# Design review: a nanobody against a Lactococcus RelE/ParE toxin

The target was a Lactococcus toxin of the RelE/ParE family, part of a type II toxin-antitoxin system. The site lay across a helical face and an adjoining strand, mixing hydrophobic side chains with acidic and basic ones.

Target sequence (possibly a single domain): MAHEFKLVFSEESKRYLKKIYDYIVLNFFSEISARRKVDLLLLGSEVLEKIPELGFDVFQKTGKKFLGMENIRILVIEKYLAVYQIDFEENTINIFRFLNIKTNYLRYLR

Starting nanobody: QVQLVESGGGLVQPGRSLRLSCAASGYISDAYTRAWYRQAPGKQRELVASINFIDITKYADSVKGRFTISRDNGKNTVYLQMNSLKPEDTAVYYCNVRGEQYWGQGTQVTVSS

Folding the sequences together gives this model.
Amino acid sequence: MAHEFKLVFSEESKRYLKKIYDYIVLNFFSEISARRKVDLLLLGSEVLEKIPELGFDVFQKTGKKFLGMENIRILVIEKYLAVYQIDFEENTINIFRFLNIKTNYLRYLR
Amino acid sequence: QVQLVESGGGLVQPGRSLRLSCAASGYISDAYTRAWYRQAPGKQRELVASINFIDITKYADSVKGRFTISRDNGKNTVYLQMNSLKPEDTAVYYCNVRGEQYWGQGTQVTVSS
Repeated sequence: MAHEFKLVFSEESKRYLKKIYDYIVLNFFSEISARRKVDLLLLGSEVLEKIPELGFDVFQKTGKKFLGMENIRILVIEKYLAVYQIDFEENTINIFRFLNIKTNYLRYLR
Repeated sequence: QVQLVESGGGLVQPGRSLRLSCAASGYISDAYTRAWYRQAPGKQRELVASINFIDITKYADSVKGRFTISRDNGKNTVYLQMNSLKPEDTAVYYCNVRGEQYWGQGTQVTVSS
């Protein structure tokens, strides 16, 4: 039987999702649309529970570490990037940051 | 296999309060939305309240201002604080995780004189 990974979100990633929610409410005046966007990002991230390596490996793709860290992966979900690590000992997917796709993530590479 | 167990139901007089608890056996992802539904005799099951992992909540209009959903950080427990109970709140209350994925067996709440 396949073992599913647990999806864990950092406090920073949670704050960013709340910012997305608030932005949509403020600019489109729709809590329904805001909730729908957050839910889509959550559902997109949940795929990692079954396919942990779906996101691309930043070091493998670029030759550089993300914020000095190895084994960082990025999953593209619509116009956002979920930045995460896989912890194979704890069977967890640690999403530690979300970025807008327009963000120059190259600034985090070292 | 995850099992959900509700507790805290009972018979109370109008105007009183109850606190429902739902504990899960086994791991449930932090990302999964937790919810309370209720079903009165002869009626369809309806959403009462939900809370997601970033604490965005949703309430049925009939319970706004009276009921509060919450969850315990780091534990698989969700709560429903029900204040100012009315006879129309009488129903079996069900704990739910991830929409139709996981359901409890329900706990009876009866509000009567």

No affinity measurements support this review; the structures and outcomes are all predictions. Numbering runs sequentially along each chain, without an antibody scheme.

At the start, the binder's CDR1 lay against target K6, F9, E46 and E49, while CDR2 reached from F9 across K14, L17, K18, Y21, R35, V38 and L42. In CDR3, R98 paired with target E46. A script chose the replacements, applying each set to the best design so far, called the parent.

## 1. Y32->K, F53->L, G99->S

Relative to the starting design, Y32->K, F53->L and G99->S greatly strengthened the predicted association. In CDR1, K32 traded tyrosine's hydrogen bond to target E49 for a salt bridge with E46, while binder R98 lost its own. In CDR2, the smaller L53 kept target F9, K14 and L42 but released L17. S99 made no stable contact, and binder Y27 and A31 gained packing on target E49 and E46, respectively. No single replacement could be credited, and all three were carried forward.

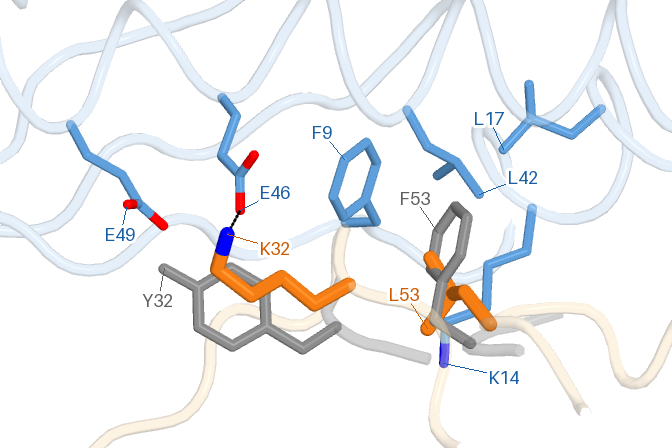
F53->L and Y32->K near target F9, L42, E46 and E49, with old side chains gray, new ones orange and target residues blue. Each close-up shows one of several predicted models, with close polar atoms joined by dashes; the text counts only contacts that most of the models share.

## 2. Y27->H, S29->A, A31->L, T57->V

With Y27->H, S29->A, A31->L and T57->V, the nanobody was predicted to be a much looser binder than the parent. Y27 had rested on target H3, K6 and E49, hydrogen bonding to E49 and the L7 backbone; histidine only grazed K6. A29 lacked serine's hydroxyl for E49, L31 kept only target F9, and V57 lost a backbone hydrogen bond to target R35. The pose moved, perhaps because several anchors went together.

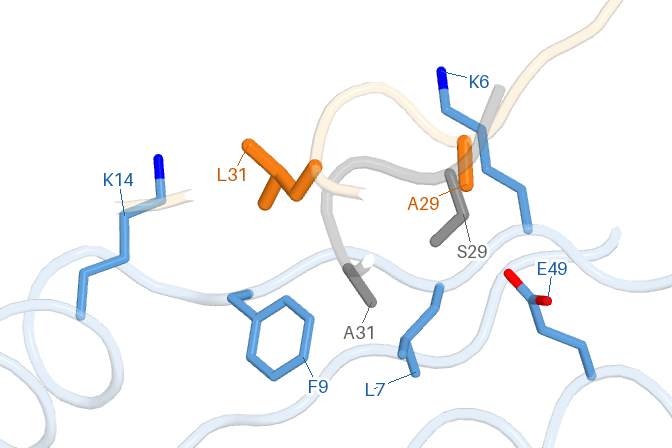
A31->L and S29->A near target L7, F9 and E49, with the old binder laid onto the new pose.

## 3. Y27->R, D30->L, L53->I, T57->Y

The variant with Y27->R, D30->L, L53->I and T57->Y seemed, in prediction, to bind less strongly than the parent. R27 kept target K6 and reached the backbone of E90 and N91, but abandoned E49 and L7. Both L30 and I53 lost target F9, with I53 retaining only L42, and Y57 scarcely met R35. Thinner hydrophobic coverage of F9 may have contributed.

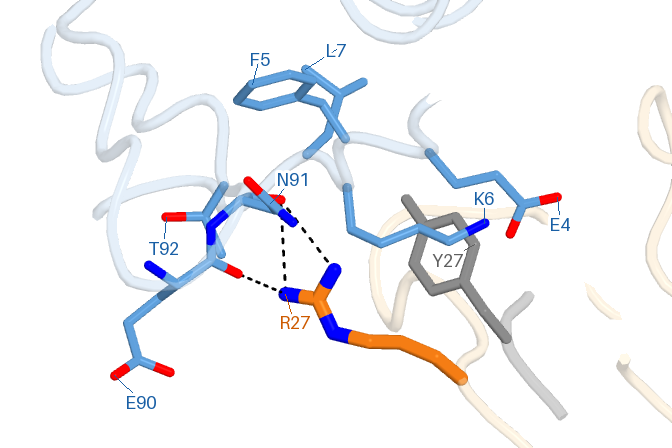
Y27->R near target K6, L7, E90 and N91.

## 4. Y27->T, S29->V, L53->T

The set Y27->T, S29->V and L53->T underperformed the parent in predicted binding. The short T27 only brushed target K6, V29 had no lasting contact, and T53 lost target K14. Binder K32 switched its salt bridge from target E46 to E49, and S99 bonded to E46, apparently without making up for the two lost hydroxyl bonds to E49.

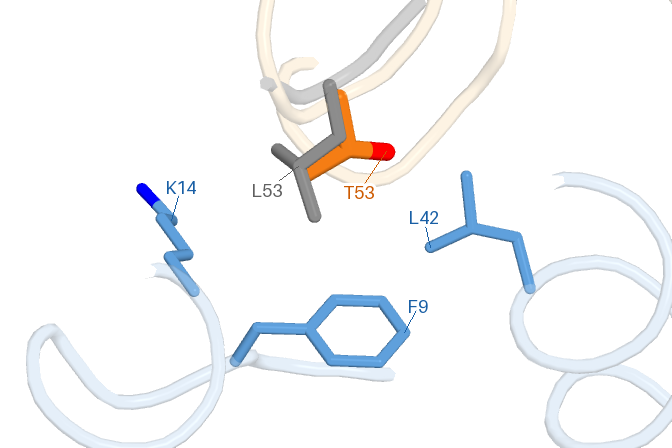
L53->T beside target F9, K14 and L42.

## 5. Y27->G, S29->H, L53->Y

Relative to the parent, Y27->G, S29->H and L53->Y sharply weakened the predicted association. No reliable pose emerged, so the new contacts were unknown. Glycine removed the ring that had lain against target K6 and E49, while tyrosine brought a polar tip to a position facing target F9 and L42.

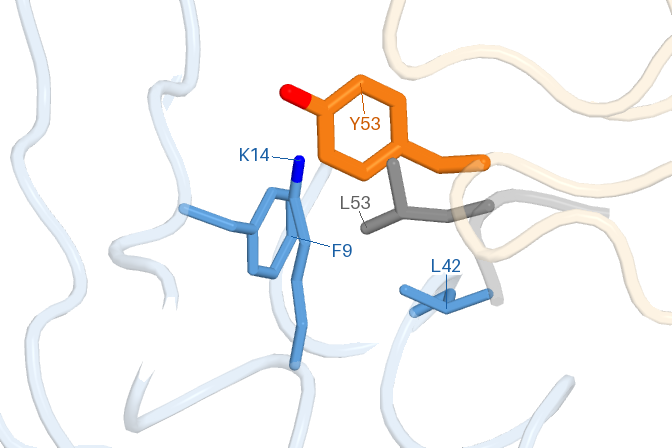
L53->Y with target F9, K14 and L42.

## 6. Y27->L, L53->S, I56->K

Y27->L, L53->S and I56->K gave a far looser predicted binder, which could not be placed with confidence. Leucine could not reproduce tyrosine's bond to target E49, and serine offered little hydrophobic surface for F9 and L42. Binder I56 had lain against target Y21 and R35, where lysine may have met charge repulsion.

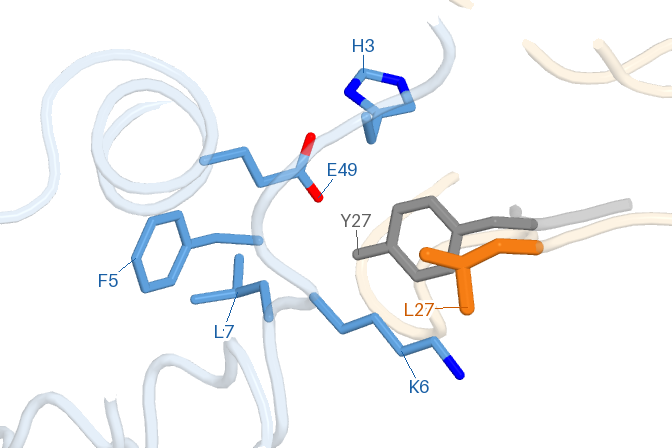
Y27->L near target K6, L7 and E49, with the variant laid onto the parent's pose.

## 7. Y27->N, S29->A, K32->R, I54->F

The Y27->N, S29->A, K32->R and I54->F variant was expected to bind much less strongly than the parent. Its pose was unresolved. R32 preserved the positive charge, but both hydroxyls serving target E49 were gone. Phenylalanine may also have crowded the space I54 had filled among target K14, L17, K18 and V38.

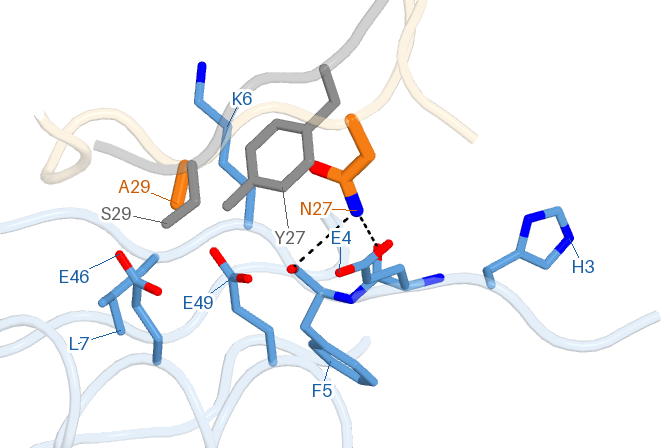
Y27->N and S29->A with target K6, L7, E46 and E49.

## 8. Y27->W, A31->S, I54->L

In predicted binding, Y27->W, A31->S and I54->L fell short of the parent. W27 retained only target K6, suggesting that an aromatic ring alone did not substitute for tyrosine. S31 kept target F9 but lost L42 and E46, and L54 lost K18. New polar contacts from binder S29, K32 and S99 evidently did not compensate.

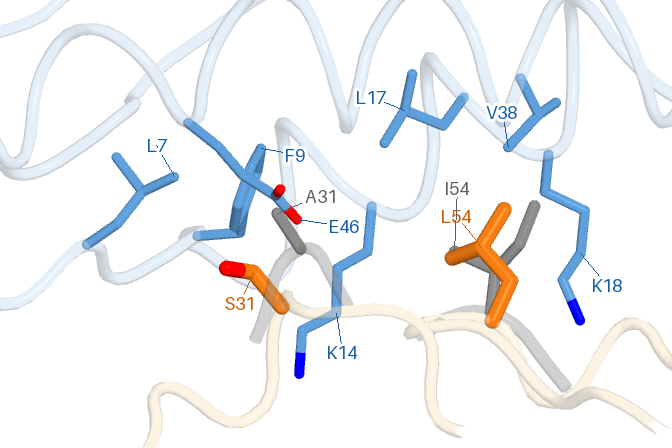
I54->L and A31->S near target F9, L17, K18, V38 and E46.

## 9. K32->R, N52->F, I54->R, I56->Y

K32->R, N52->F, I54->R and I56->Y greatly weakened the modelled association and left no dependable pose. N52 had hydrogen bonded to target D39, which a phenylalanine side chain cannot do. R54 put positive charge at a position flanked by target K14 and K18, and three enlarged CDR2 side chains may have been difficult to accommodate.

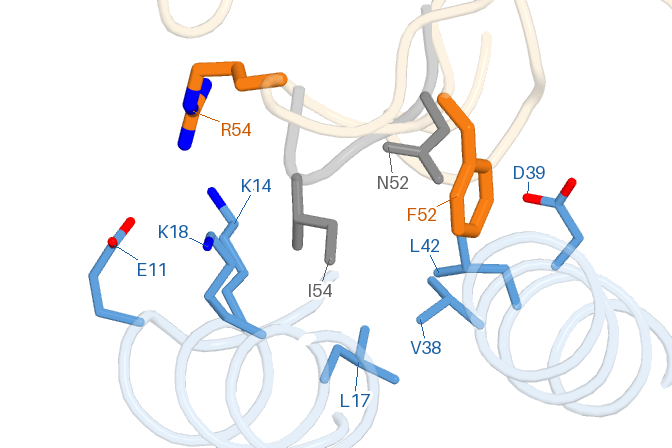
N52->F and I54->R near target K14, K18, D39 and L42, with the variant laid onto the parent's pose.

## 10. D30->V, K32->E, K58->N, R98->P

With D30->V, K32->E, K58->N and R98->P, the nanobody was a tighter predicted binder than the parent. V30 extended its hydrophobic contact from target F9 to L7. N58 removed a positive charge beside target R35 and hydrogen bonded to it, while position 98 remained out of contact. Binder I56 gained target V38 and S99 gained L43, though Y27 lost its bond to L7.

E32 replaced the salt bridge to target E46 with a like-charge approach, and binder E100 also lay near E46. The bridge was therefore dispensable here, possibly outweighed by the other gains. This variant became the parent.

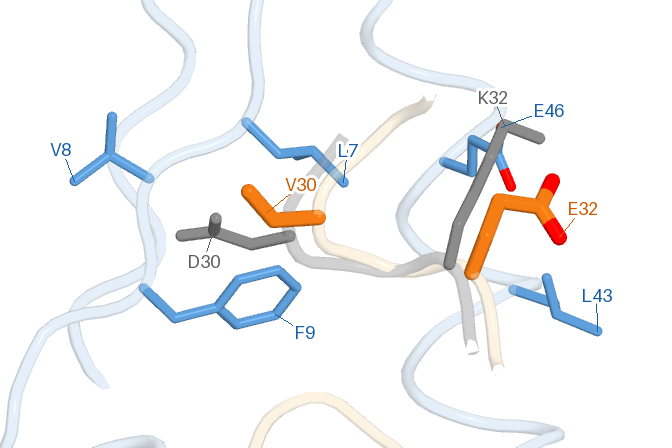
D30->V and K32->E beside target L7, F9, L43 and E46.

## 11. A31->I, T33->K, L53->P

The variant carrying A31->I, T33->K and L53->P was predicted to bind far less strongly than the new parent. No trustworthy pose was found. Isoleucine added bulk where alanine had met target L42, lysine replaced the threonine bonded to target D39, and proline may have distorted CDR2 beside target F9.

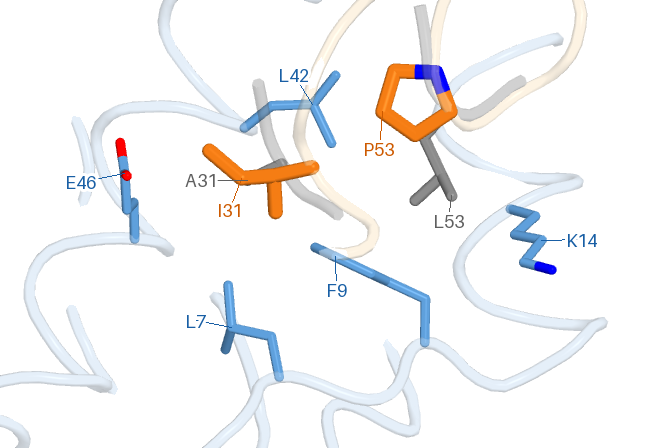
A31->I and L53->P with target F9, K14, L42 and E46.

## 12. S29->K, A31->L, E32->V, I56->W

The set S29->K, A31->L, E32->V and I56->W ranked well below the parent in predicted binding, with an uncertain pose. V32 removed an acid near target E46, but three other positions grew. S29 had bonded to target E49, A31 had touched L42, and I56 had fitted among Y21, R35 and V38, so crowding was plausible.

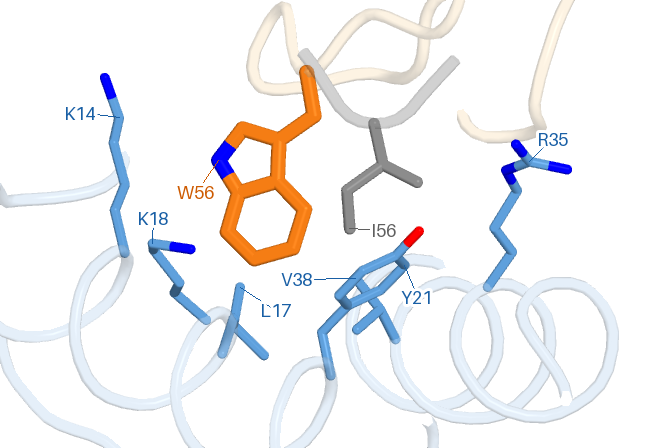
I56->W with target Y21, R35 and V38.

## 13. S29->N, V30->D, E32->Y, L53->V

Relative to the parent, S29->N, V30->D, E32->Y and L53->V left the predicted association about unchanged. N29 kept the hydrogen bond to target E49 and added one to the L7 backbone. Y32 removed the like-charge pairing with target E46 and bonded to E49, which binder Y27 released. D30 lost target L7 and F9, and V53 lost K14. Gains and losses may have cancelled, and the parent was retained.

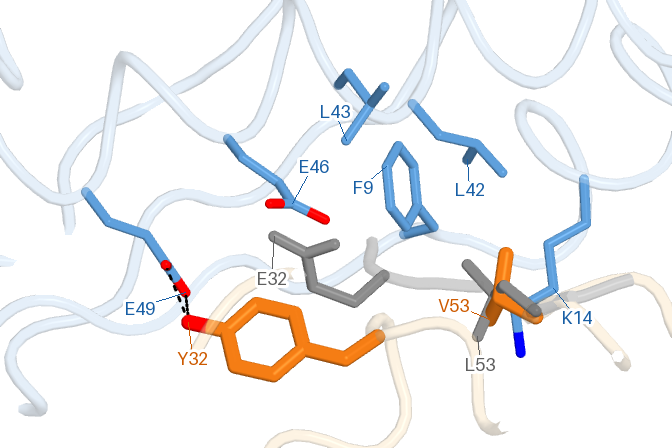
L53->V and E32->Y near target F9, L42, E46 and E49.

## 14. S29->Y, E32->H, I54->E, I56->F

S29->Y, E32->H, I54->E and I56->F produced a much looser predicted binder with no credible pose. Although target K14 and K18 might seem to invite an acid, I54 had also covered the hydrophobic L17 and V38, where burying glutamate would probably be costly. Rings at binder positions 29 and 56 added bulk as well.

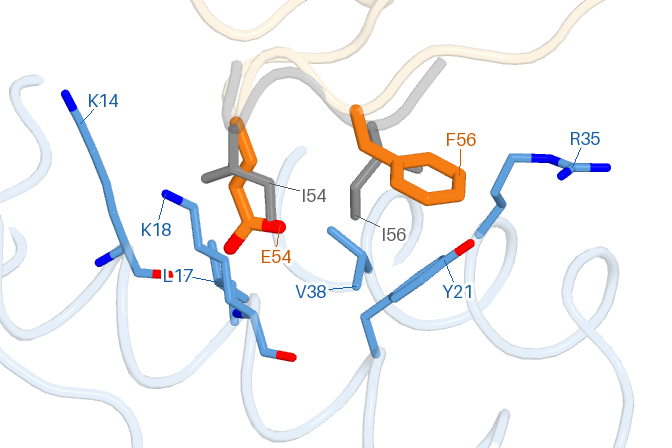
I54->E and I56->F near target L17, K18, Y21 and V38, with the variant laid onto the parent's pose.

## 15. Y27->S, E32->D, T33->Y, E100->G

The Y27->S, E32->D, T33->Y and E100->G variant was computed to bind far less strongly than the parent. S27 lost target K6 and E49, D32 hardly reached E46, and Y33 lost threonine's hydrogen bond to D39. The pose shifted, and binder S29, V30 and A31 all lost packing. Removing the E100 charge near target E46 did not rescue this loosened CDR1.

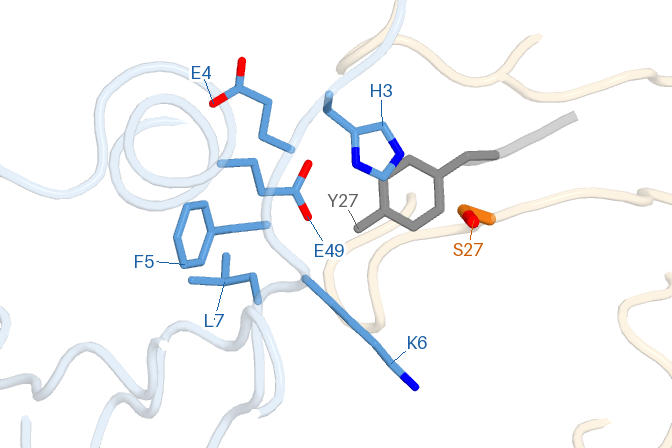
Y27->S beside target K6, L7 and E49.

## 16. S29->I, T57->N, E100->Q

For predicted binding, S29->I, T57->N and E100->Q stood far behind the parent, and no pose could be trusted. T57 had made only marginal contact with target R35, and Q100 removed a charge near E46. The loss of the S29 hydrogen bond to target E49 was the clearest suspect, though it was not isolated.

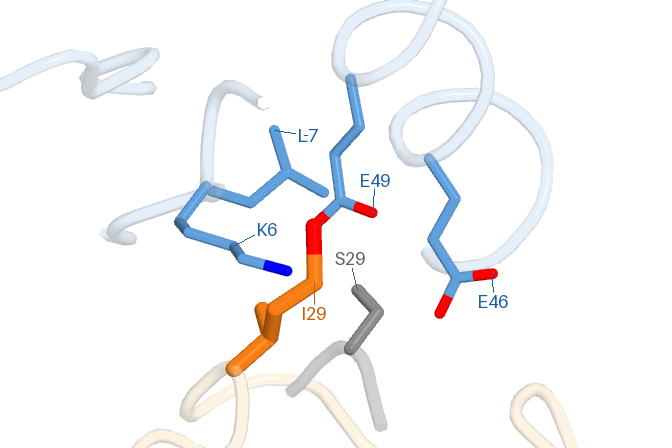
S29->I with target L7, E46 and E49.

## 17. E32->Y, I54->V, N58->L

Relative to the parent, E32->Y, I54->V and N58->L strengthened the predicted association. Y32 exchanged repulsion from target E46 for a hydrogen bond and added packing on L43. The smaller V54 kept target K14, L17 and K18 but released V38. L58 gave up asparagine's bond to target R35 while packing on both R35 and I32, and binder T33, S50 and N52 gained contacts with R35. These gains apparently outweighed packing lost at binder S29, L53 and S99, and all three replacements were kept.

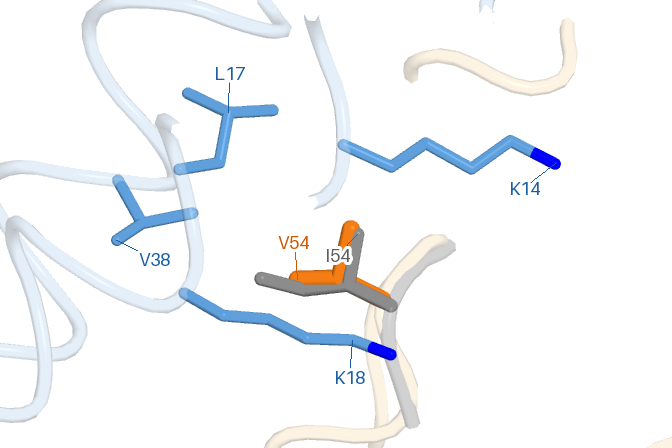
I54->V beside target K14, L17, K18 and V38.

## The resulting design

The trial 17 variant was the best overall, with a confidently modelled interface and far better predicted binding than the start. It carried D30->V, F53->L, I54->V, K58->L, R98->P and G99->S, with position 32 back at tyrosine.

Final sequence: QVQLVESGGGLVQPGRSLRLSCAASGYISVAYTRAWYRQAPGKQRELVASINLVDITLYADSVKGRFTISRDNGKNTVYLQMNSLKPEDTAVYYCNVPSEQYWGQGTQVTVSS

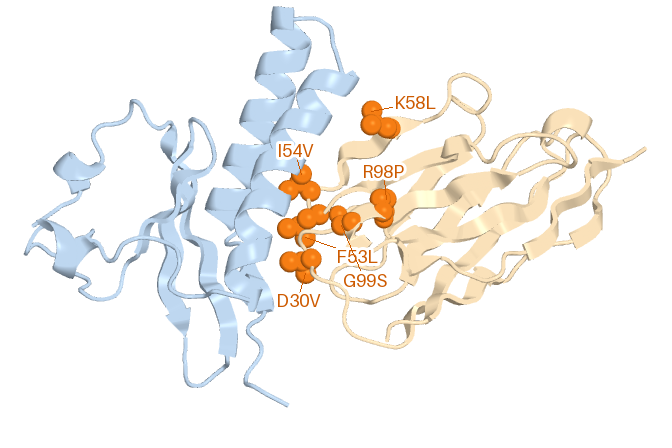
The final complex, with the target pale blue, the binder pale orange and side chains that differ from the start as orange spheres.

## What the target asked of a binder

The predictions favored an interface carried by CDR1 and CDR2, although replacements always came in groups, so each preference remains an inference.

In CDR1, they favored Y27 against target K6 and E49, and a small hydrogen-bond donor at 29 for E49. Every variant replacing Y27 fared worse. V30 suited target L7 and F9, and A31 was best left small beside L42. Position 32 accepted lysine, glutamate or tyrosine in successful designs, so target E46 did not require a salt bridge.

In CDR2, they favored moderate aliphatic side chains: L53 on target F9 and L42, valine or isoleucine at 54 on L17 and the neighbouring lysines, I56 on Y21, R35 and V38, and L58 on I32 and R35. The compact polar T33, S50 and N52 supplied hydrogen bonds to target R35 and D39.

The predictions argued against losing the hydrogen bonds to target E49, enlarging binder positions 31, 33 or 52, and placing charged or aromatic side chains at 54 or 56.